# Varying a minibinder against a MerR family regulator

The target was a MerR family transcriptional regulator from Gemmatimonadota, possibly a single domain of it.

Target sequence: MDFKTATDRLSAAKITADDIAEACGVVRNSIARARLEPSSPAYRSPPSNWRPALASLARERIEELRRFVQEIESER

Starting minibinder: PSKYARRLEKAKENIGDIPLLIALVREAAEEFLSDNAETVTGKQRNDVYILLDDFIANARDLERGGSATKEDVFDAIDILAALIEHILQ

Predicted structure:
């Protein structure tokens, strides 16, 4: 899975470019450049830690949703 | 440099008025796409919008006192201008 596809899928889950930039330790512009076509002069390769960083963001969202299920199914 | 790149550079003078800055940069980028619709590929059009959205996100973050700096906003404009110049070659 390439970076463009991975970030598109996370965006669909409401994980923003801001979240991704913070998790990778880069500015927003670096994330935008890594999402361009590789042939683009403005293209820059994704941050080297992008796979574990994106996985961590996804796990956080999974945990948030798990807690939501517990709350909405609560006897209260 | 093209008329679009000159407009984008001049737009930086409006860093003190973020809504105006956003309008000017968007207008320049969208006019570029409209003027060159027959030669710009779908992939190039998508890249222009990726960079325009990035610029807007930086500009709004700066406006609300977030972590984005004036330098981040100017860099986003410069990156967008560089893409437009490349497409026009």
């Amino acid at each position: 899975m390439d970076f463009k596809t991975a970030t598109d899928r996370l965006s669909a889950a409401k994980i923003t470019a801001d979240d991704i930039a913070e998790a990778c330790g880069v500015v927003r512009n670096s994330i935008a450049r890594a999402r361009l076509e590789p042939s683009s002069p403005a293209y820059r390769s994704p941050p080297s830690n992008w796979r574990p960083a994106l996985a961590s963001l996804a796990r956080e969202r999974i945990e948030e949703l798990r807690r939501f299920v517990q709350e909405i199914e609560s006897e209260r | 440099p093209s008329k679009y790149a000159r407009r984008l550079e001049k737009a930086k003078e409006n860093i003190g008025d973020i809504p105006l800055l956003i309008a000017l940069v968007r207008e320049a980028a969208e006019e570029f796409l409209s003027d060159n619709a027959e030669t710009v590929t779908g992939k190039q059009r998508n890249d222009v919008y990726i960079l325009l959205d990035d610029f807007i996100a930086n500009a709004r973050d700066l406006e609300r006192g977030g972590s984005a700096t004036k330098e981040d906003v100017f860099d986003a404009i410069d990156i967008l201008a560089a893409l437009i110049e490349h497409i026009l070659q």

Nothing was measured at the bench: all structures and effects on binding below were computed.

## Around the target's Arg28, Asn29 and Glu37

The first variant combined D47F and D72E. Asp47, in the binder's third helix, had rested against target Leu36 and Glu37 and hydrogen-bonded to the Glu37 backbone. Asp72, in the fourth helix, had a backbone hydrogen bond with target Asn29. Computed binding went down sharply, so the starting sequence remained the working design. The variant could not be placed reliably on the target. Phenylalanine cannot supply a side-chain hydrogen bond, but either replacement could have been responsible.

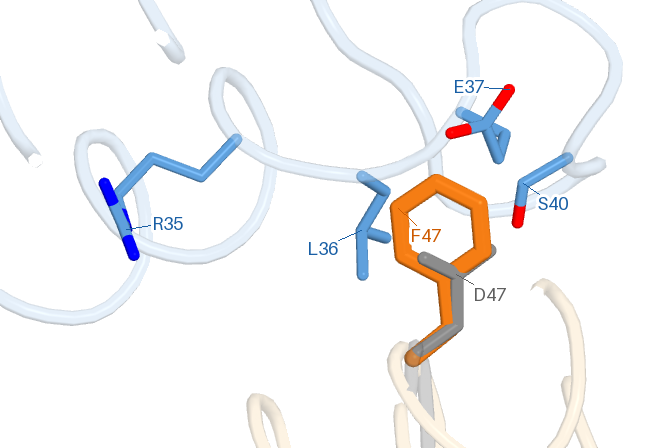
D47F, laid onto the earlier pose near target Leu36 and Glu37, with the old side chain gray, the new one orange and target residues blue. The close-ups each come from a single predicted structure, whose polar contacts are dashed; the text follows the consensus of the predictions, so the two can differ.

N58L changed a third-helix asparagine that hydrogen-bonded to target Arg28 and Asn29 and lay against Arg28. The modelled interaction got weaker. Leucine still touched Arg28 but made no hydrogen bonds, and the arginine's salt bridge moved from binder Asp61 to Asp54. Nonpolar contact apparently could not substitute for what the amide had provided.

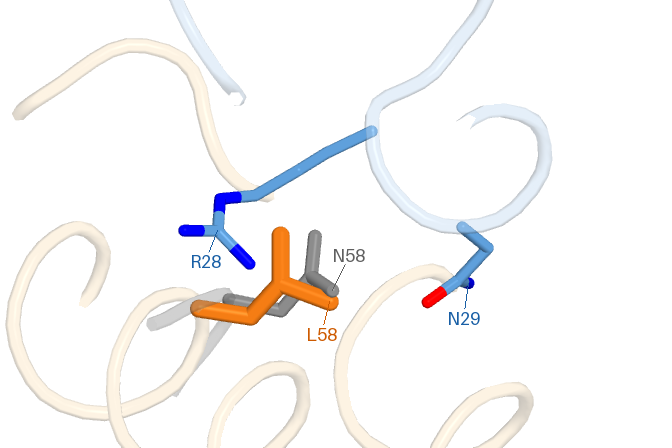
N58L beside target Arg28 and Asn29.

A76R replaced a fourth-helix alanine that only grazed target Asn29. Predicted binding was greatly reduced, and no dependable arrangement of the complex emerged. A long, charged side chain may have lacked room here, or been repelled by the target's nearby arginines.

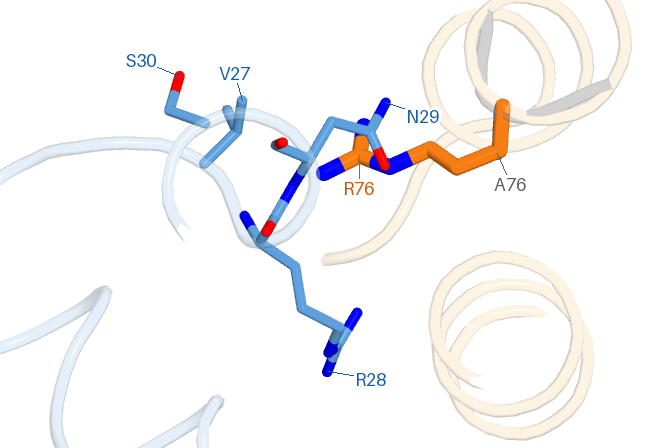
A76R, laid onto the earlier pose near target Arg28, Asn29 and Ser30.

N58D returned to the binder asparagine that bonded to target Arg28 and Asn29, keeping its shape while adding a negative charge. Computed binding went down, and the variant's position on the target was uncertain. Aspartate might seem a natural partner for arginine, but it cannot donate a hydrogen bond as asparagine can, which may have mattered here.

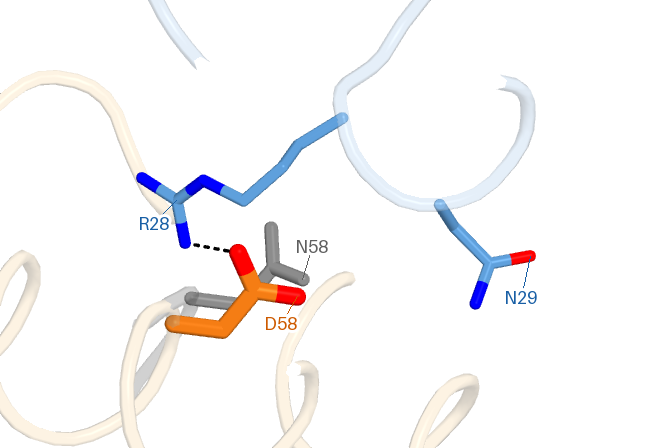
N58D with target Arg28 and Asn29.

D61E lengthened the third-helix aspartate that lay against target Arg28 and formed a salt bridge with it. Predicted binding was reduced. The glutamate lost that pairing and came close to target Asp18, another negative charge, while binder Asn58 lost its hydrogen bond to Arg28. One extra methylene seems to have carried the charge from an attractive position to a repulsive one.

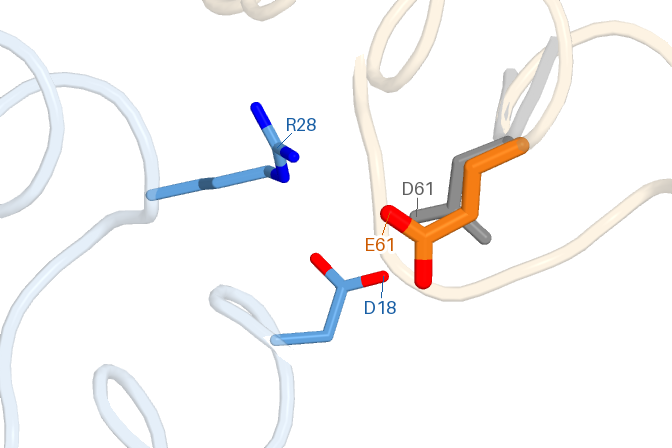
D61E near target Asp18 and Arg28.

## The third helix facing Ala32, Arg35 and Leu36

I50L moved the branch point of a third-helix side chain that sat against target Ala32, Arg35 and Leu36. The modelled interaction weakened. Leucine kept its contacts with Ala32 and Arg35 but no longer reached Leu36. Since the two side chains are equal in size and similarly hydrophobic, shape was the likely cause.

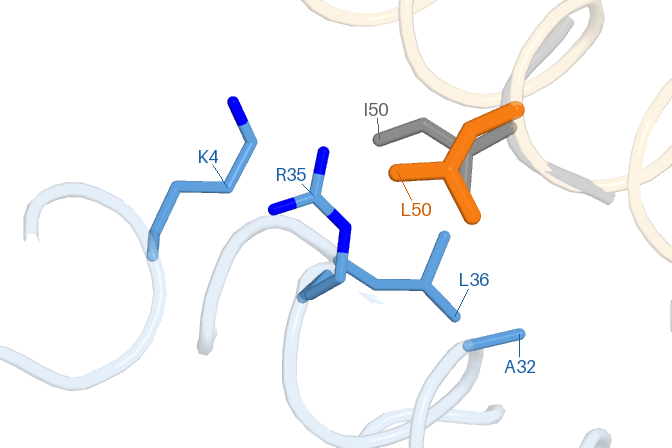
I50L among target Ala32, Arg35 and Leu36.

The next variant paired I50T, at that same patch, with I79R, where a fourth-helix isoleucine had leaned on target Asn29 and Arg33. Computed binding fell steeply, with no trustworthy placement of the binder. Threonine offers less nonpolar surface than isoleucine, and an arginine at 79 could repel target Arg33. Both explanations were plausible, and this variant could not separate them.

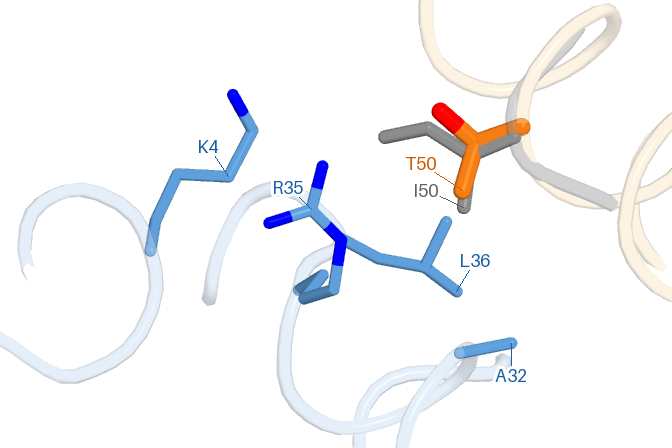
I50T, laid onto the earlier pose near target Ala32, Arg35 and Leu36.

D47N removed the charge from the binder aspartate that touched target Leu36 and bonded to the Glu37 backbone. The modelled interaction became much weaker, and the binder found no well-defined position. Asparagine is about the same size and can still form hydrogen bonds, so the carboxylate itself probably mattered, although the starting contacts did not show why the loss was so large.

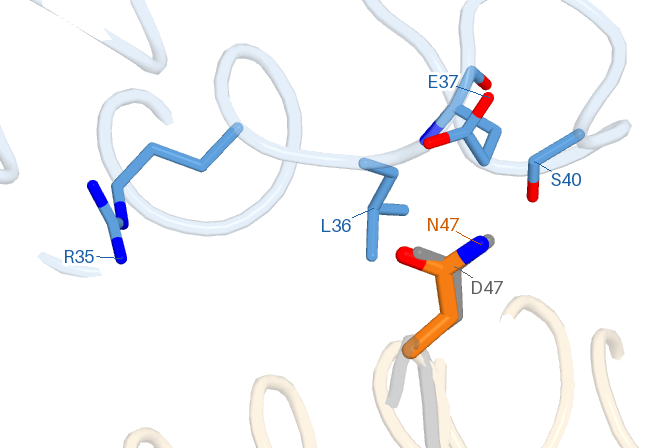
D47N, laid onto the earlier pose near target Arg35, Leu36 and Glu37.

D54K and L83I came together. Binder Asp54 had lain against target Asn29 and Ala32, while Leu83, in the fourth helix, had just brushed target Ser40 and Pro41. Predicted binding was heavily reduced, and the geometry of the complex was unresolved. Reversing a charge near target Arg28 could have caused repulsion, but a contribution from L83I could not be excluded.

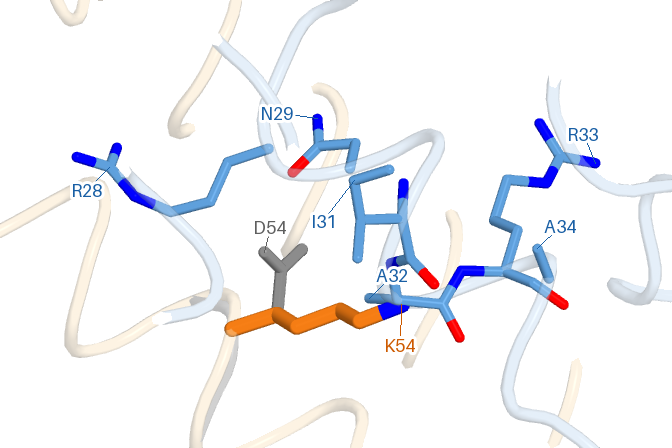
D54K, laid onto the earlier pose near target Arg28, Asn29 and Ala32.

Another variant joined I50L, at the target's Ala32, Arg35 and Leu36 patch, to D61W, which replaced the binder's salt-bridge partner for target Arg28. Computed binding dropped a long way, and no reliable complex was obtained. I50L alone had cost less, which suggested that exchanging the acid for a bulky, neutral ring added to the loss, although D61W was never examined alone.

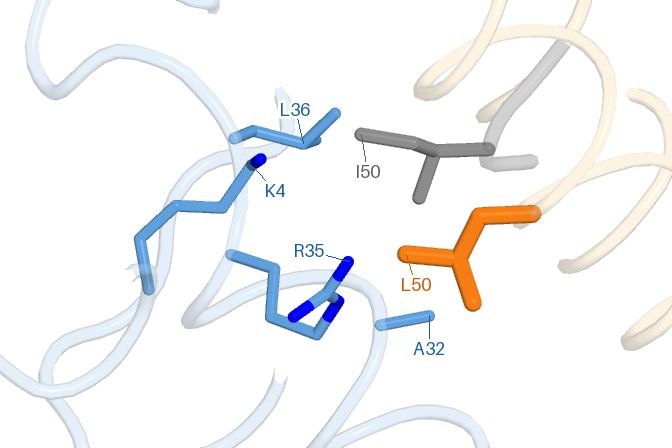
I50L with target Lys4, Ala32, Arg35 and Leu36.

D54T was combined with H86L. Binder Asp54 had contacted target Asn29 and Ala32, and His86, near the end of the fourth helix, had rested on target Pro41. The modelled interaction got weaker. With the binder's placement in doubt, there were no dependable contacts to explain the result or assign it to one replacement.

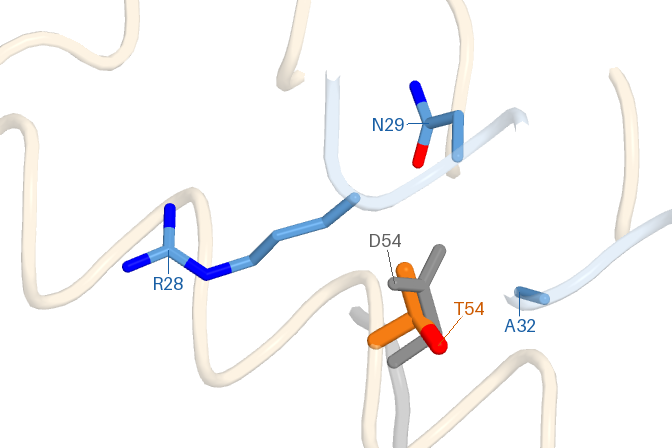
D54T near target Arg28, Asn29 and Ala32.

I50W put a large aromatic side chain where the binder's isoleucine had met target Ala32, Arg35 and Leu36. Predicted binding was greatly improved, and this variant became the working design. The binder shifted on the target, with Trp50 lying against target Ser11 and Arg35. Binder Lys43 lost its salt bridge to target Glu37. Binder Asp47 left Leu36 and formed salt bridges with target Lys4 and Arg35, though it also approached the like-charged Asp8.

The broad indole ring probably reached surface that isoleucine and leucine could not, and the new charge pairs may have supplied part of the gain. A single replacement had rearranged contacts well beyond its own position.

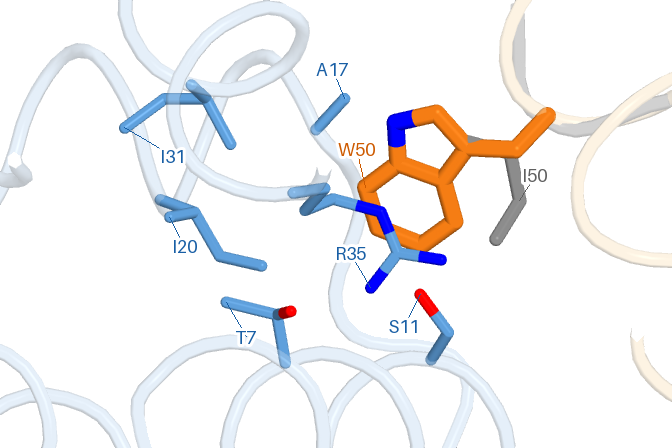
I50W, with the two binders superposed, near target Ser11, Ala17, Ile31 and Arg35.

## The fourth helix and its third-helix neighbours

L51Q and A82V were made on the Trp50 design. Leu51, in the third helix, had sat against target Ala32, and Ala82, in the fourth, had lightly touched target Ser40 and Ala42. Computed binding went down. Gln51 scarcely reached Ala32, whereas Val82 pressed against target Pro41 and Ala42. Target Arg28 lost contact with binder Asp54 and regained a salt bridge with Asp61. Losing the nonpolar contact at 51 or adding bulk at 82 could each have explained the decline.

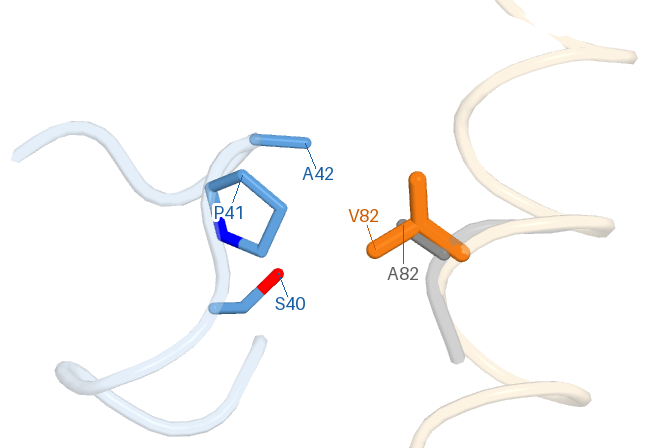
A82V beside target Ser40, Pro41 and Ala42.

D54P was paired with D75E. Binder Asp54 now lay against target Arg28, and Asp75, in the fourth helix, formed a salt bridge with target Arg33. The modelled interaction got stronger, and both replacements joined Trp50 in the working design. Pro54 contacted target Ala17. Glu75 kept the salt bridge, lay along Arg33 and Asn29, and hydrogen-bonded to Asn29. Binder Trp50 exchanged its packing on target Ser11 for a hydrogen bond and reached Ile31, while binder Asn46 bonded to target Asp8.

Glutamate's extra reach plausibly helped here, in contrast to position 61. Proline usually strains a helix, but may have adjusted the fit. Neither replacement could be credited individually.

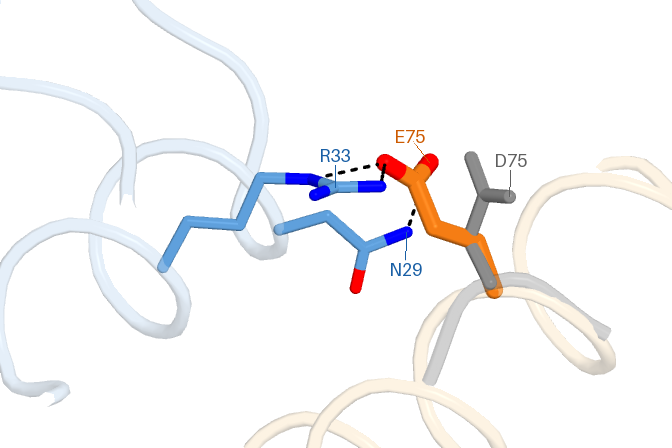
D75E with target Asn29 and Arg33.

N58Y and L83V altered the binder asparagine that hydrogen-bonded to target Arg28 and Asn29 and the leucine that now rested on target Leu36. Predicted binding was sharply reduced. Tyr58 lay against both Arg28 and Asn29 and bonded to their backbone, and Val83 still touched Leu36. Binder Trp50 gained contact with target Ala32, and Pro54 with Arg28, but binder Asp61 lost its salt bridge to Arg28. The bulky ring may have disturbed that pairing, though the contacts did not fully explain so large a drop and L83V may have shared in it.

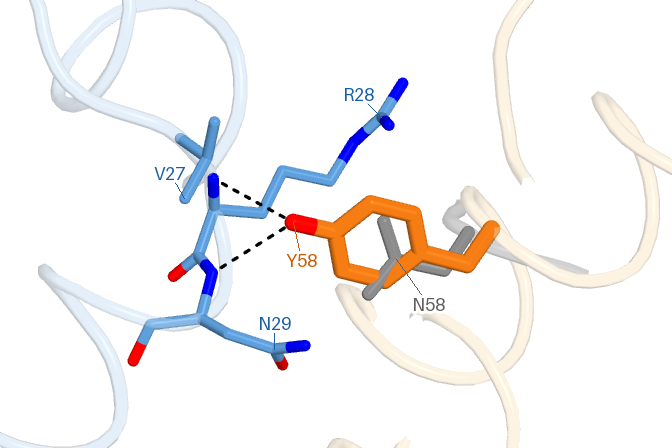
N58Y beside target Val27, Arg28 and Asn29.

L83R gave a positive charge to the binder position that rested on target Leu36. Computed binding went down. Arginine kept that contact and added a salt bridge to target Glu37, so the contacts alone did not account for the result. An exposed salt bridge often contributes little, and leucine may simply have been the better nonpolar partner.

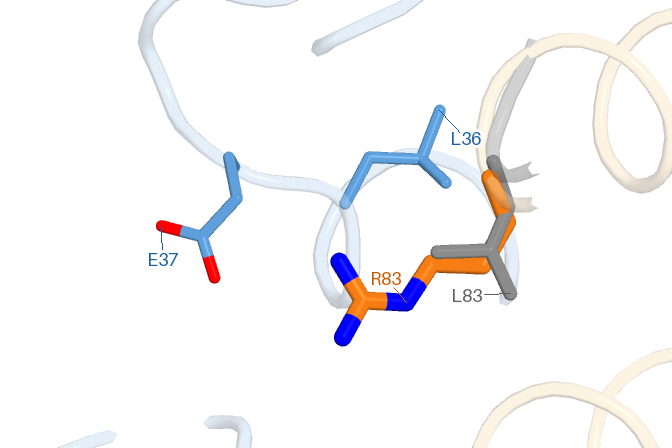
L83R near target Leu36 and Glu37.

A82T enlarged the binder alanine that skimmed target Ser40 and Ala42. The modelled interaction got weaker. Threonine pressed against target Pro41 and Ala42, as valine had. Both residues branch close to the backbone and suit helices less well than alanine, which may have outweighed the added contact.

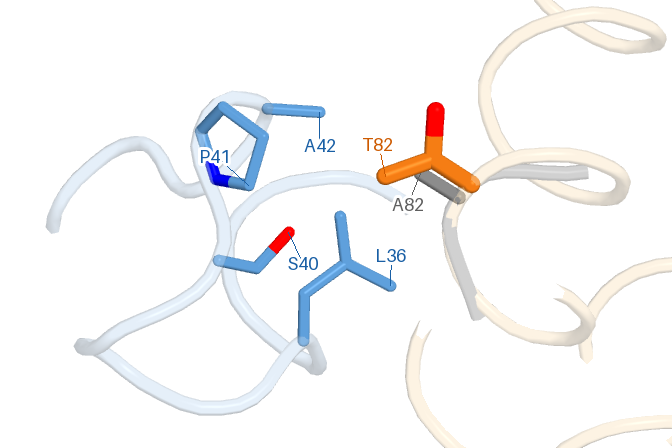
A82T beside target Ser40, Pro41 and Ala42.

## The resulting interface

The best design overall carried I50W, D54P and D75E. Its predicted binding was much improved over the start, and its interface was modelled with confidence.

Final minibinder: PSKYARRLEKAKENIGDIPLLIALVREAAEEFLSDNAETVTGKQRNDVYWLLDPFIANARDLERGGSATKEDVFEAIDILAALIEHILQ

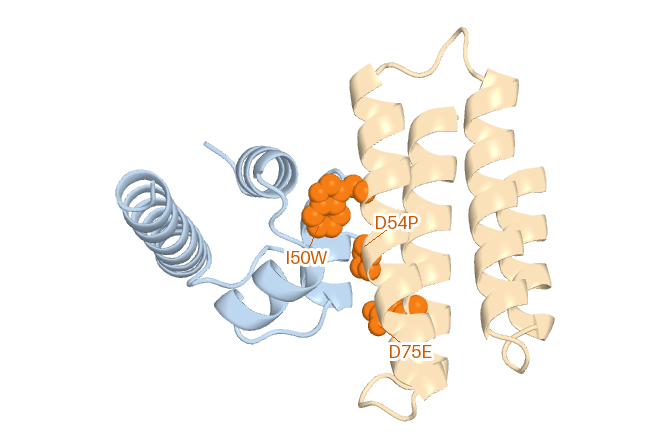
The whole final complex, with the target pale blue, the binder pale orange and side chains that differ from the start as orange spheres.

The predictions favored a large aromatic residue at binder position 50, where tryptophan lay against target Ala17, Ile31 and Arg35 and hydrogen-bonded to Ser11. Nonpolar binder residues completed the surface: Leu51 on target Ala32, Pro54 on Ala17, Leu83 on Leu36, and Ile79 across Asn29, Ala32, Arg33 and Leu36.

Around that surface, they favored acids of the right length facing the target's basic residues: binder Asp47 for Lys4 and Arg35, Asp61 for Arg28, and Glu75 for Arg33. The support for Glu75 and Pro54 applied only to the pair. Binder position 58 did best as asparagine, a compact, neutral hydrogen-bonding partner for target Arg28 and Asn29.

The predictions argued against neutralizing binder Asp47, lengthening Asp61 toward target Asp18, placing arginine at 76 or 83, and putting a branched side chain in place of Ala82. An added contact or salt bridge was not enough to raise computed binding unless the side chain also appeared to fit its surroundings.